Q: How can a small helical binder cover a patch of leucine, methionine and valine side chains while accommodating the lysines and glutamates around it? That is the problem posed by this site on HypC, a bacterial hydrogenase assembly protein.

The target sequence: MCLAVPMKVIEINGSLGMGEVGGVKREINLMLLSDIKIGEYVIVHAGSAIQKLDEAEAEKTLSLLREMVEKTNYFPSELLCMNYQ

The starting minibinder, 68 residues long: SKERMIERVKLMLRMAALSDEPEVNRMKRKLRSLLRRLQAVEDEEEEERLEREFIRLAREILHMAFMN

Backbone model:
């Protein structure tokens, strides 16, 4: 993945975890960040979480991403869930 | 609105900021050009043309964001 994508942390196992966005789950490396908890949001680039988002930043970023999906009619199977919520 | 599109273009540039791949660099150039034109536009018909360009570029960005 060549872009930086916001994801919710849904699992943590040591320095590794699972991130989720729009139904898409990806293993992520958490080594670069400290104090990340399940339910928090991060920016993921090249498989690594590189920045923690606070709740307001996460809401803004995900809202803009959802709007882009809606405006473009770009609906990969993993992102269809965002349009039904 | 023009202001909302400006925010979306800025998000796309932030998503692409760390990449140096040629395909992404080409997209960044197109996005920077679009941002400049959106900031300067005063005509609603031109704004609609810019919105269509935004939609095309946004589809490319989403494809790159979710492609393996």
């Amino acid at each position: 993945m060549c872009l930086a994508v916001p994801m919710k942390v849904i699992e943590i196992n040591g320095s590794l975890g699972m991130g989720e966005v729009g139904g898409v789950k990806r293993e992520i490396n958490l080594m670069l960040l400290s104090d990340i908890k399940i339910g928090e949001y991060v920016i993921v680039h090249a498989g690594s979480a590189i920045q923690k988002l606070d709740e307001a930043e996460a809401e803004k970023t995900l809202s803009l991403l959802r709007e882009m999906v809606e405006k473009t009619n770009y609906f990969p199977s993993e992102l269809l869930c965002m349009n039904y919520q | 609105s023009k202001e909302r599109m400006i925010e979306r273009v800025k998000l796309m540039l932030r998503m692409a900021a760390l990449s140096d791949e040629p395909e992404v660099n080409r997209m960044k150039r197109k996005l920077r050009s679009l941002l400049r034109r959106l900031q300067a536009v005063e005509d609603e018909e031109e704004e609609e043309r810019l919105e269509r360009e935004f939609i095309r570029l946004a589809r490319e960005i989403l494809h790159m964001a979710f492609m393996n």

A: Substitutions in the binder probe that problem, each made on the best design so far and compared with it. All structures and outcomes here are computed, and none has experimental backing.

Q: Ala16, in the binder's first helix, only grazes the target's Leu3. With Ala16Arg, is the modelled complex more or less stable?

A: Less stable. The variant has no reliable pose, but a long, charged side chain may be hard to fit beside that leucine.

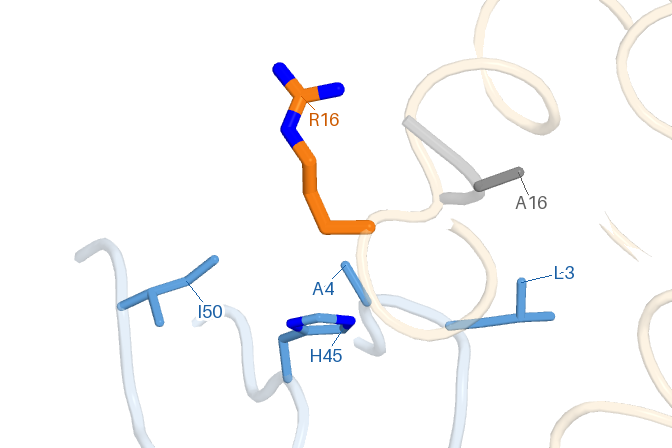
Ala16Arg laid onto the earlier design's pose, with the old side chain gray, the new one orange and the target's Leu3, Ala4, His45 and Ile50 blue. Only one of the repeated predictions is pictured each time, with dashes for its possible hydrogen bonds; the text follows the consensus of the predictions, so the two can differ.

Q: Ala65, in the third helix, rests against the target's Leu3. Does Ala65Tyr lose or gain predicted affinity?

A: It loses affinity. Its placement is uncertain, though an aromatic ring plausibly needs more room than the methyl group leaves.

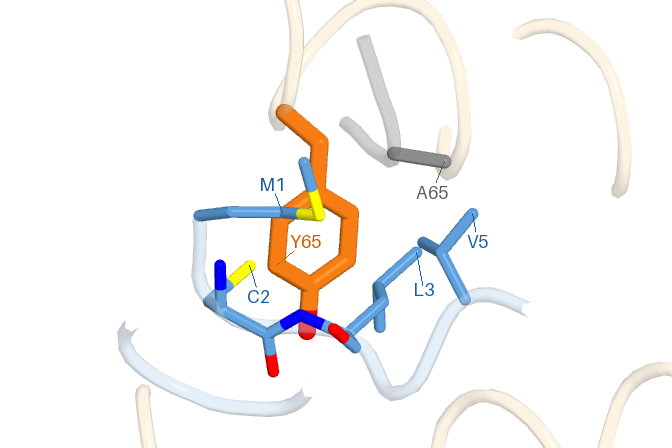
Ala65Tyr laid onto the earlier design's pose, with the target's Met1, Cys2, Leu3 and Val5.

Q: Glu7, in the first helix, lies against the target's Leu64. Predicted gain, loss or no change from Glu7Asp?

A: Essentially no change, with some doubt because the pose is unsettled. Aspartate keeps the charge on a shorter arm, which may suffice. The starting design stays.

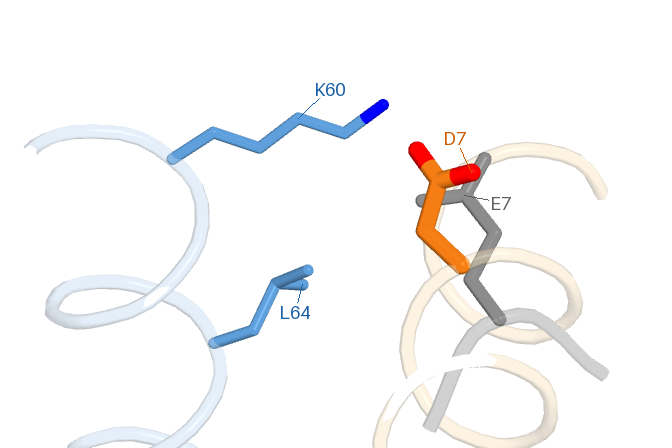
Glu7Asp with the target's Lys60 and Leu64.

Q: Leu18, in a binder loop, leans on the target's His45. Is Leu18Asn expected to weaken or strengthen binding?

A: Weaken it. No dependable pose emerges, but a short polar amide probably offers the histidine ring less surface to pack against.

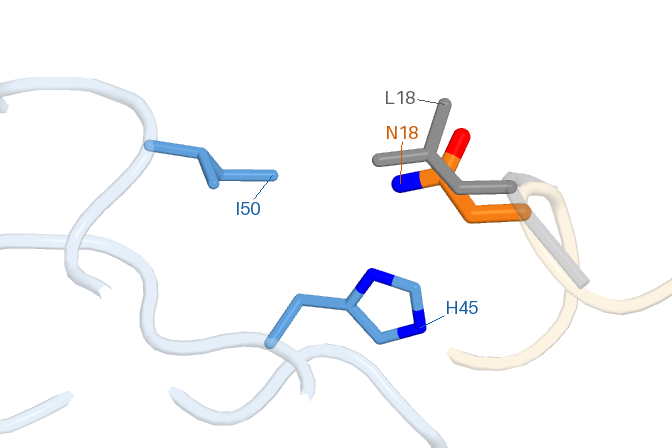
Leu18Asn with the target's His45 and Ile50.

Q: Back at Ala16, which brushes the target's Leu3, does Ala16Phe make the modelled complex more or less stable?

A: Less stable, again without a clear pose. Both a charged and a hydrophobic replacement fare worse, so bulk is the likely shared problem.

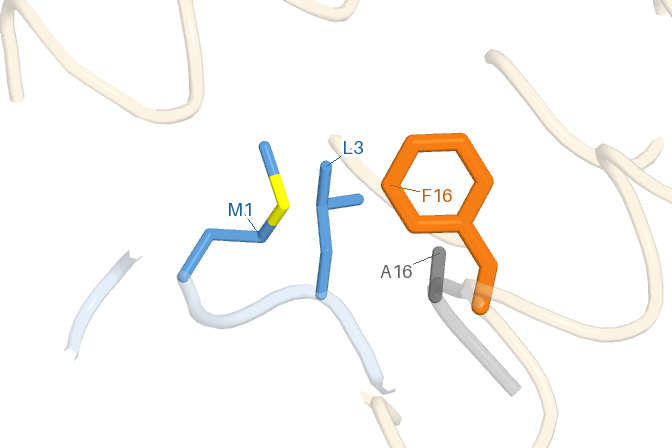
Ala16Phe with the target's Met1 and Leu3.

Q: His63, in the third helix, packs against the target's Tyr74 and hydrogen-bonds to it. Does His63Val lose or gain predicted affinity?

A: It loses affinity. The new contacts are uncertain, but valine has neither a flat ring nor a side-chain hydrogen-bonding group, and either could matter beside tyrosine.

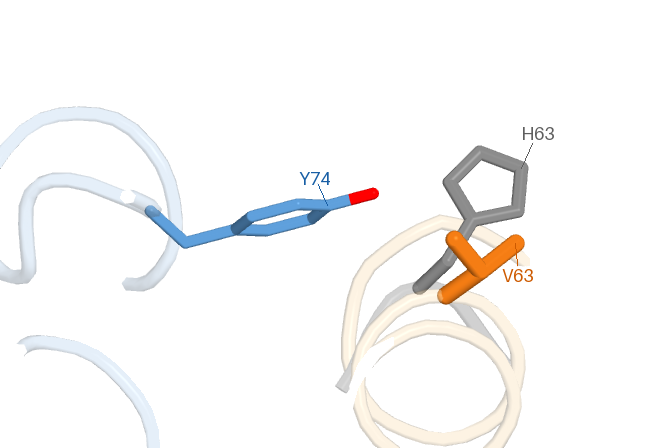
His63Val with the target's Tyr74.

Q: The binder's Leu62 nestles among the target's Met68, Val69, Thr72 and Tyr74. What is predicted for Leu62Arg: gain, loss or no change?

A: Loss. The variant cannot be placed with confidence. Burying a charge among these largely nonpolar neighbours would presumably cost it water without supplying an acidic partner.

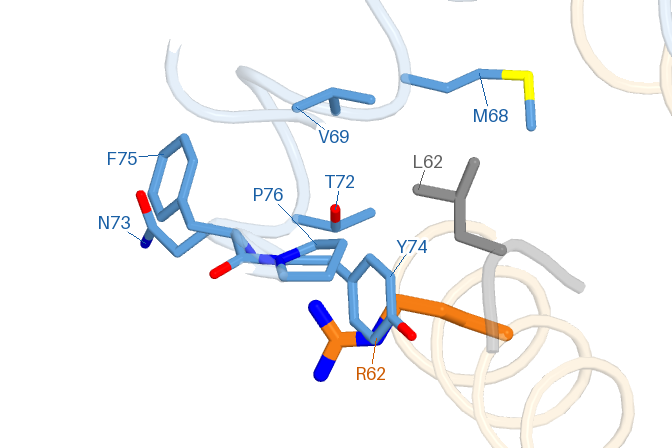
Leu62Arg laid onto the earlier design's pose, with target residues including Met68, Val69, Thr72 and Tyr74.

Q: Next door, Ile61 makes only glancing contact with the target's Leu3. Does Ile61Thr weaken or strengthen predicted binding?

A: It strengthens it, and this becomes the best design so far. Threonine still just grazes Leu3. Elsewhere, the binder's Phe66 picks up the target's Val5, while its Leu62 leaves the target's Thr72 and its His63 loses the hydrogen bond to Tyr74. A smaller side chain may let the helix settle differently, but the contacts give no clear explanation.

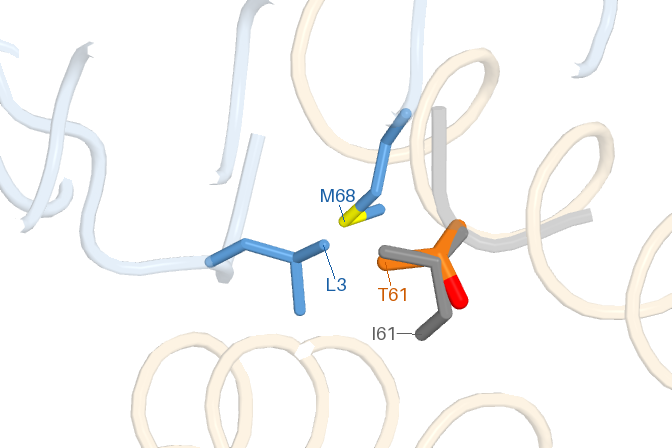
Ile61Thr with the target's Leu3 and Met68.

Q: With Thr61 carried forward, take Leu11, in the first helix, which sits against the target's Leu64 and Leu65. Is the modelled complex more or less stable with Leu11Val?

A: Less stable, and the pose is doubtful. Valine is hydrophobic too, but it is shorter and less suited to a helix, so it may fall short of those leucines.

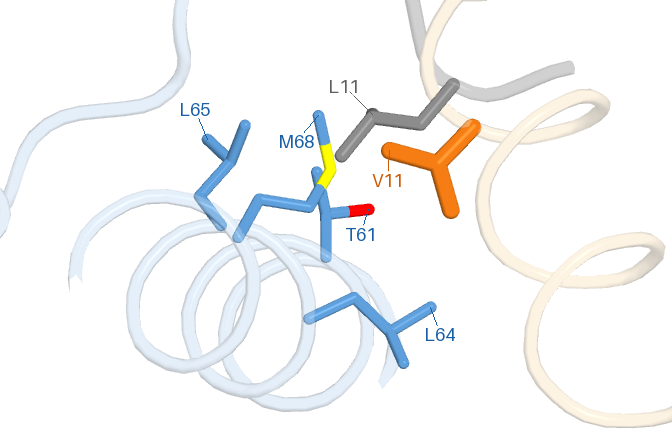
Leu11Val with the target's Thr61, Leu64, Leu65 and Met68.

Q: Lys30, in the second helix, has no lasting contact with the target. Does Lys30His lose or gain predicted affinity?

A: Neither. Histidine makes no consistent contact either, as fits a position away from the interface. Lysine stays.

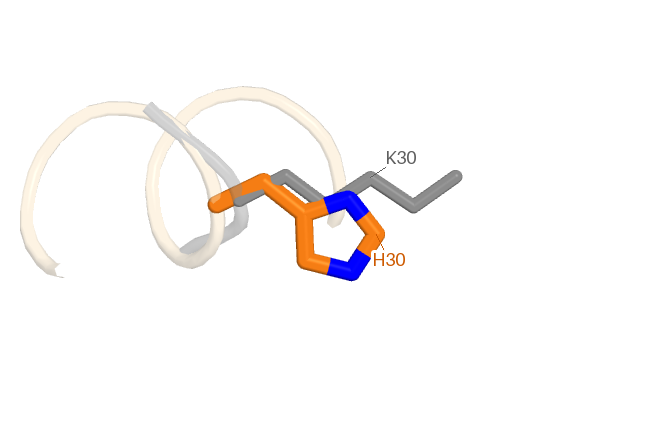
Lys30His, with no target residue close enough to be drawn.

Q: Arg59, in the third helix, lies against the target's Thr72 and hydrogen-bonds to its backbone. Gain, loss or no change in the prediction for Arg59Gln?

A: Loss. Without a trustworthy pose the reason is tentative: glutamine can donate hydrogen bonds, but may lack the reach or charge that suits this spot.

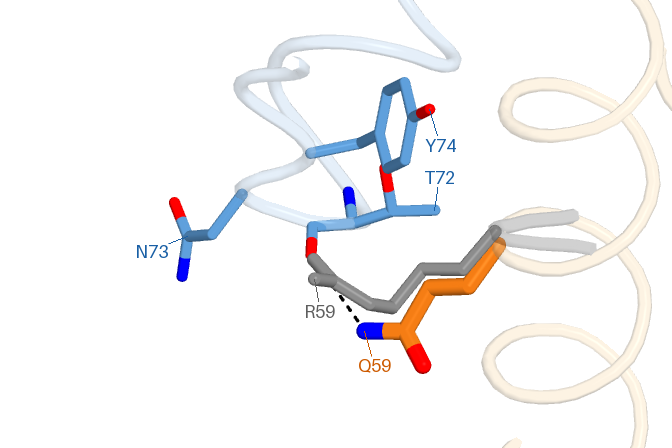
Arg59Gln with the target's Thr72, Asn73 and Tyr74.

Q: Met15, in the first helix, touches the target's Leu65 and forms a backbone-to-backbone hydrogen bond with the target's Ala4. Should Met15Ile weaken or strengthen modelled binding?

A: It weakens it greatly, leaving no convincing pose. Isoleucine branches right beside the backbone, where methionine is slender and flexible. That could spoil both the packing and the close approach that the hydrogen bond needs.

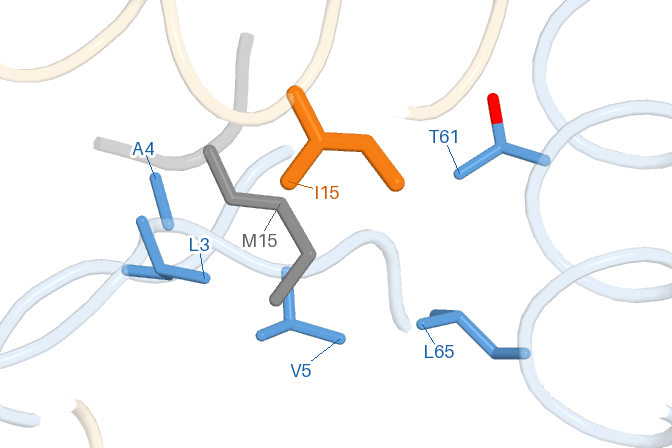
Met15Ile with the target's Leu3, Ala4, Val5, Thr61 and Leu65.

Q: Returning to Ala65 and its contact with the target's Leu3, would Ala65Val give a more or less stable predicted complex?

A: Less stable. The pose is unresolved, but even a modest increase in bulk appears unwelcome, and valine also favors a helix less than alanine does.

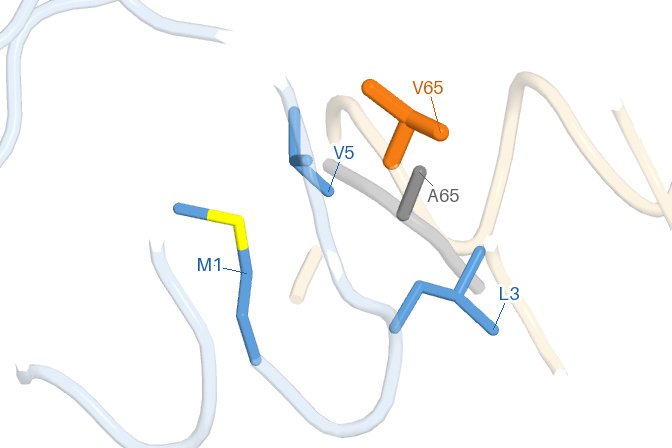
Ala65Val with the target's Met1, Leu3 and Val5.

Q: And does Ala65Ser, at that same contact with Leu3, lose or gain predicted affinity?

A: It loses affinity, also with no firm pose. Serine is only a little larger, but its hydroxyl probably makes a poor neighbour for leucine.

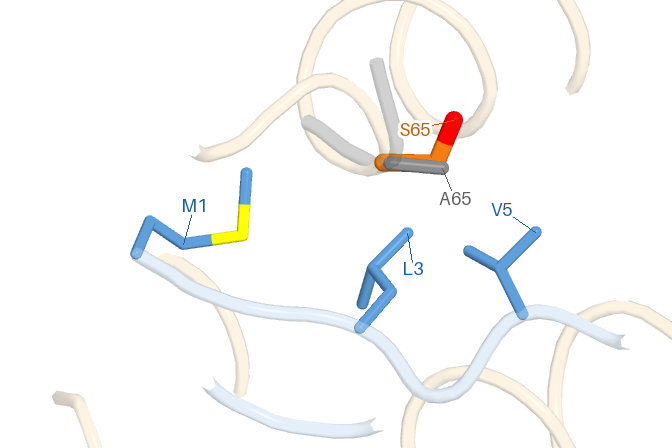
Ala65Ser with the target's Met1, Leu3 and Val5.

Q: Ala65Tyr comes up again, now alongside Thr61, replacing the methyl group that meets the target's Leu3. Predicted gain, loss or no change?

A: A large loss, and no credible pose. Taken together, the tyrosine, valine and serine variants suggest a tight, nonpolar space that alanine fits well.

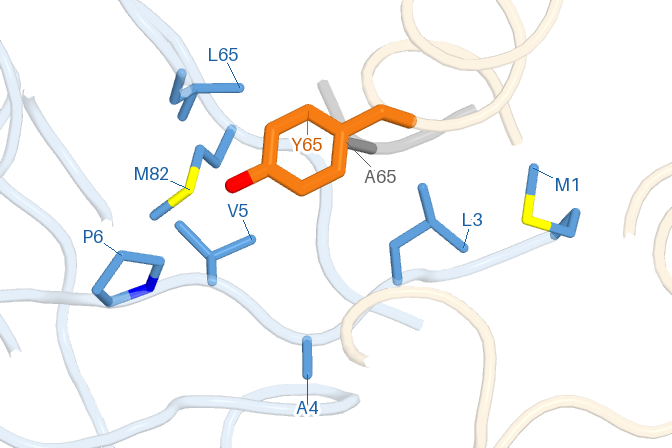
Ala65Tyr with target residues including Met1, Leu3, Val5 and Leu65.

Q: Phe54, in the third helix, lies against the target's Lys71. Does Phe54Glu weaken or strengthen computed binding?

A: It strengthens it greatly, making this the best design so far. The glutamate itself hardly touches Lys71. The new contacts come from the binder's first helix: Arg4 hydrogen-bonds to the target's Ser63, and Glu7 forms a salt bridge with the target's Lys60 and packs against Leu64. A negative charge near the lysine may help, as may removing a bulky ring so that the binder can reseat, but both are inferences.

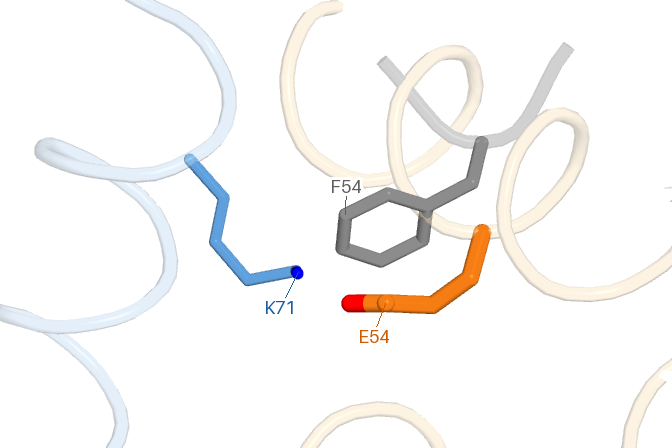
Phe54Glu with the target's Lys71.

Q: The binder now carries Glu54 and Thr61. Leu18 still rests on the target's His45, so is the modelled complex more or less stable with Leu18Arg?

A: About equally stable, so leucine stays. Arginine packs against the target's His45 and Ile50. Its long carbon stem probably supplies the surface that the shorter asparagine lacks.

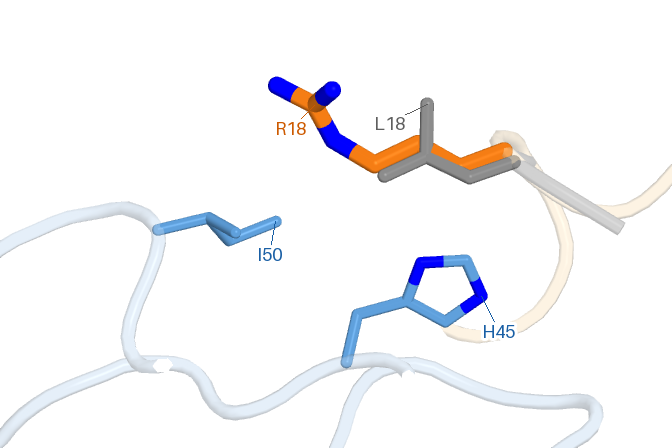
Leu18Arg with the target's His45 and Ile50.

Q: Arg14, in the first helix, just brushes the target's Ala4. Does Arg14Gln lose or gain predicted affinity?

A: Neither, and arginine stays. Glutamine makes the same faint contact, which suggests that the positive charge contributes little here.

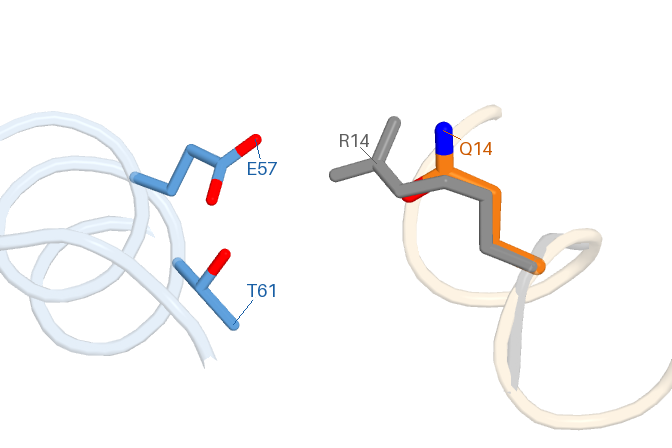
Arg14Gln with the target's Glu57 and Thr61.

Q: Phe66, near the binder's end, packs against the target's Val5, Val21 and Leu79. Gain, loss or no change predicted for Phe66Tyr?

A: Loss. Tyrosine keeps the target's Val21 but trades Val5 and Leu79 for Tyr74 and Pro76, with a backbone hydrogen bond involving the target's Arg26. The binder's Ala65 also loses the target's Leu3. The added hydroxyl probably draws the ring out of its hydrophobic seat, at a cost that the new bond does not repay.

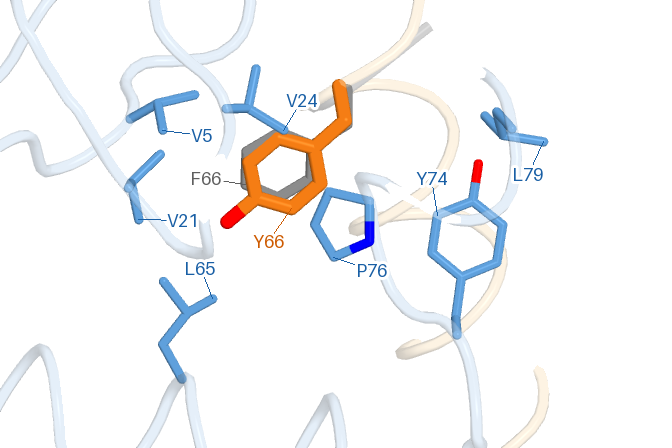
Phe66Tyr with target residues including Val5, Val21, Tyr74, Pro76 and Leu79.

Q: Which design is best overall?

A: The one carrying Ile61Thr and Phe54Glu, predicted to bind far better than the start and with a confidently modelled interface. In that model, the binder's Thr61 rests on the target's Met68, and its His63 again hydrogen-bonds to the target's Tyr74.

Its sequence: SKERMIERVKLMLRMAALSDEPEVNRMKRKLRSLLRRLQAVEDEEEEERLEREEIRLARETLHMAFMN

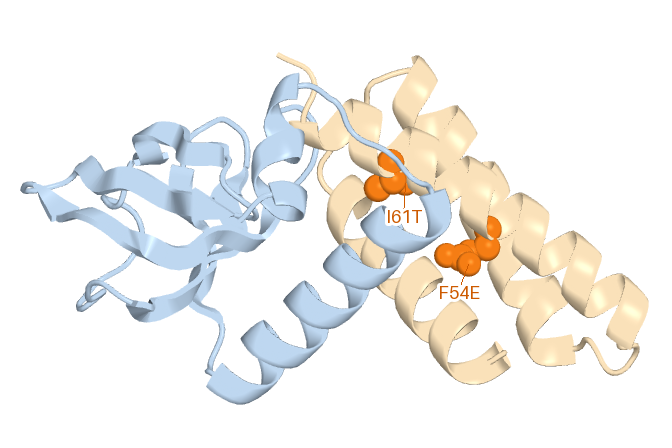
The final complex, with the target pale blue, the binder pale orange and the side chains that differ from the start as orange spheres.

Q: What does this target want from a binder?

A: The predictions favor a closely fitted hydrophobic centre. That means the binder's Leu11 against the target's Leu64 and Leu65, a flexible Met15 with its backbone bonded to the target's Ala4, Leu62 against the target's Met68, Val69 and Tyr74, and Phe66 against the target's Val5, Val21 and Leu79. Near the target's Leu3, they favor small side chains: alanine at binder positions 16 and 65, and threonine over isoleucine at 61.

Around that centre, they favor a long Arg59 by the target's Thr72, His63 by its Tyr74, leucine or arginine at position 18 by its His45, and glutamate over phenylalanine at 54. The model also pairs the binder's Arg4 and Arg8 with the target's Glu67, its Glu7 with Lys60, and its Glu51 with Lys71, though no variant isolates the worth of those salt bridges. Binder positions 14 and 30 tolerate the substitutions tried.

The changes to avoid, on these predictions, are added bulk at 16 or 65, valine at 11, isoleucine at 15, shorter side chains at 18, 59 or 63, a charge at 62, and a hydroxyl at 65 or 66.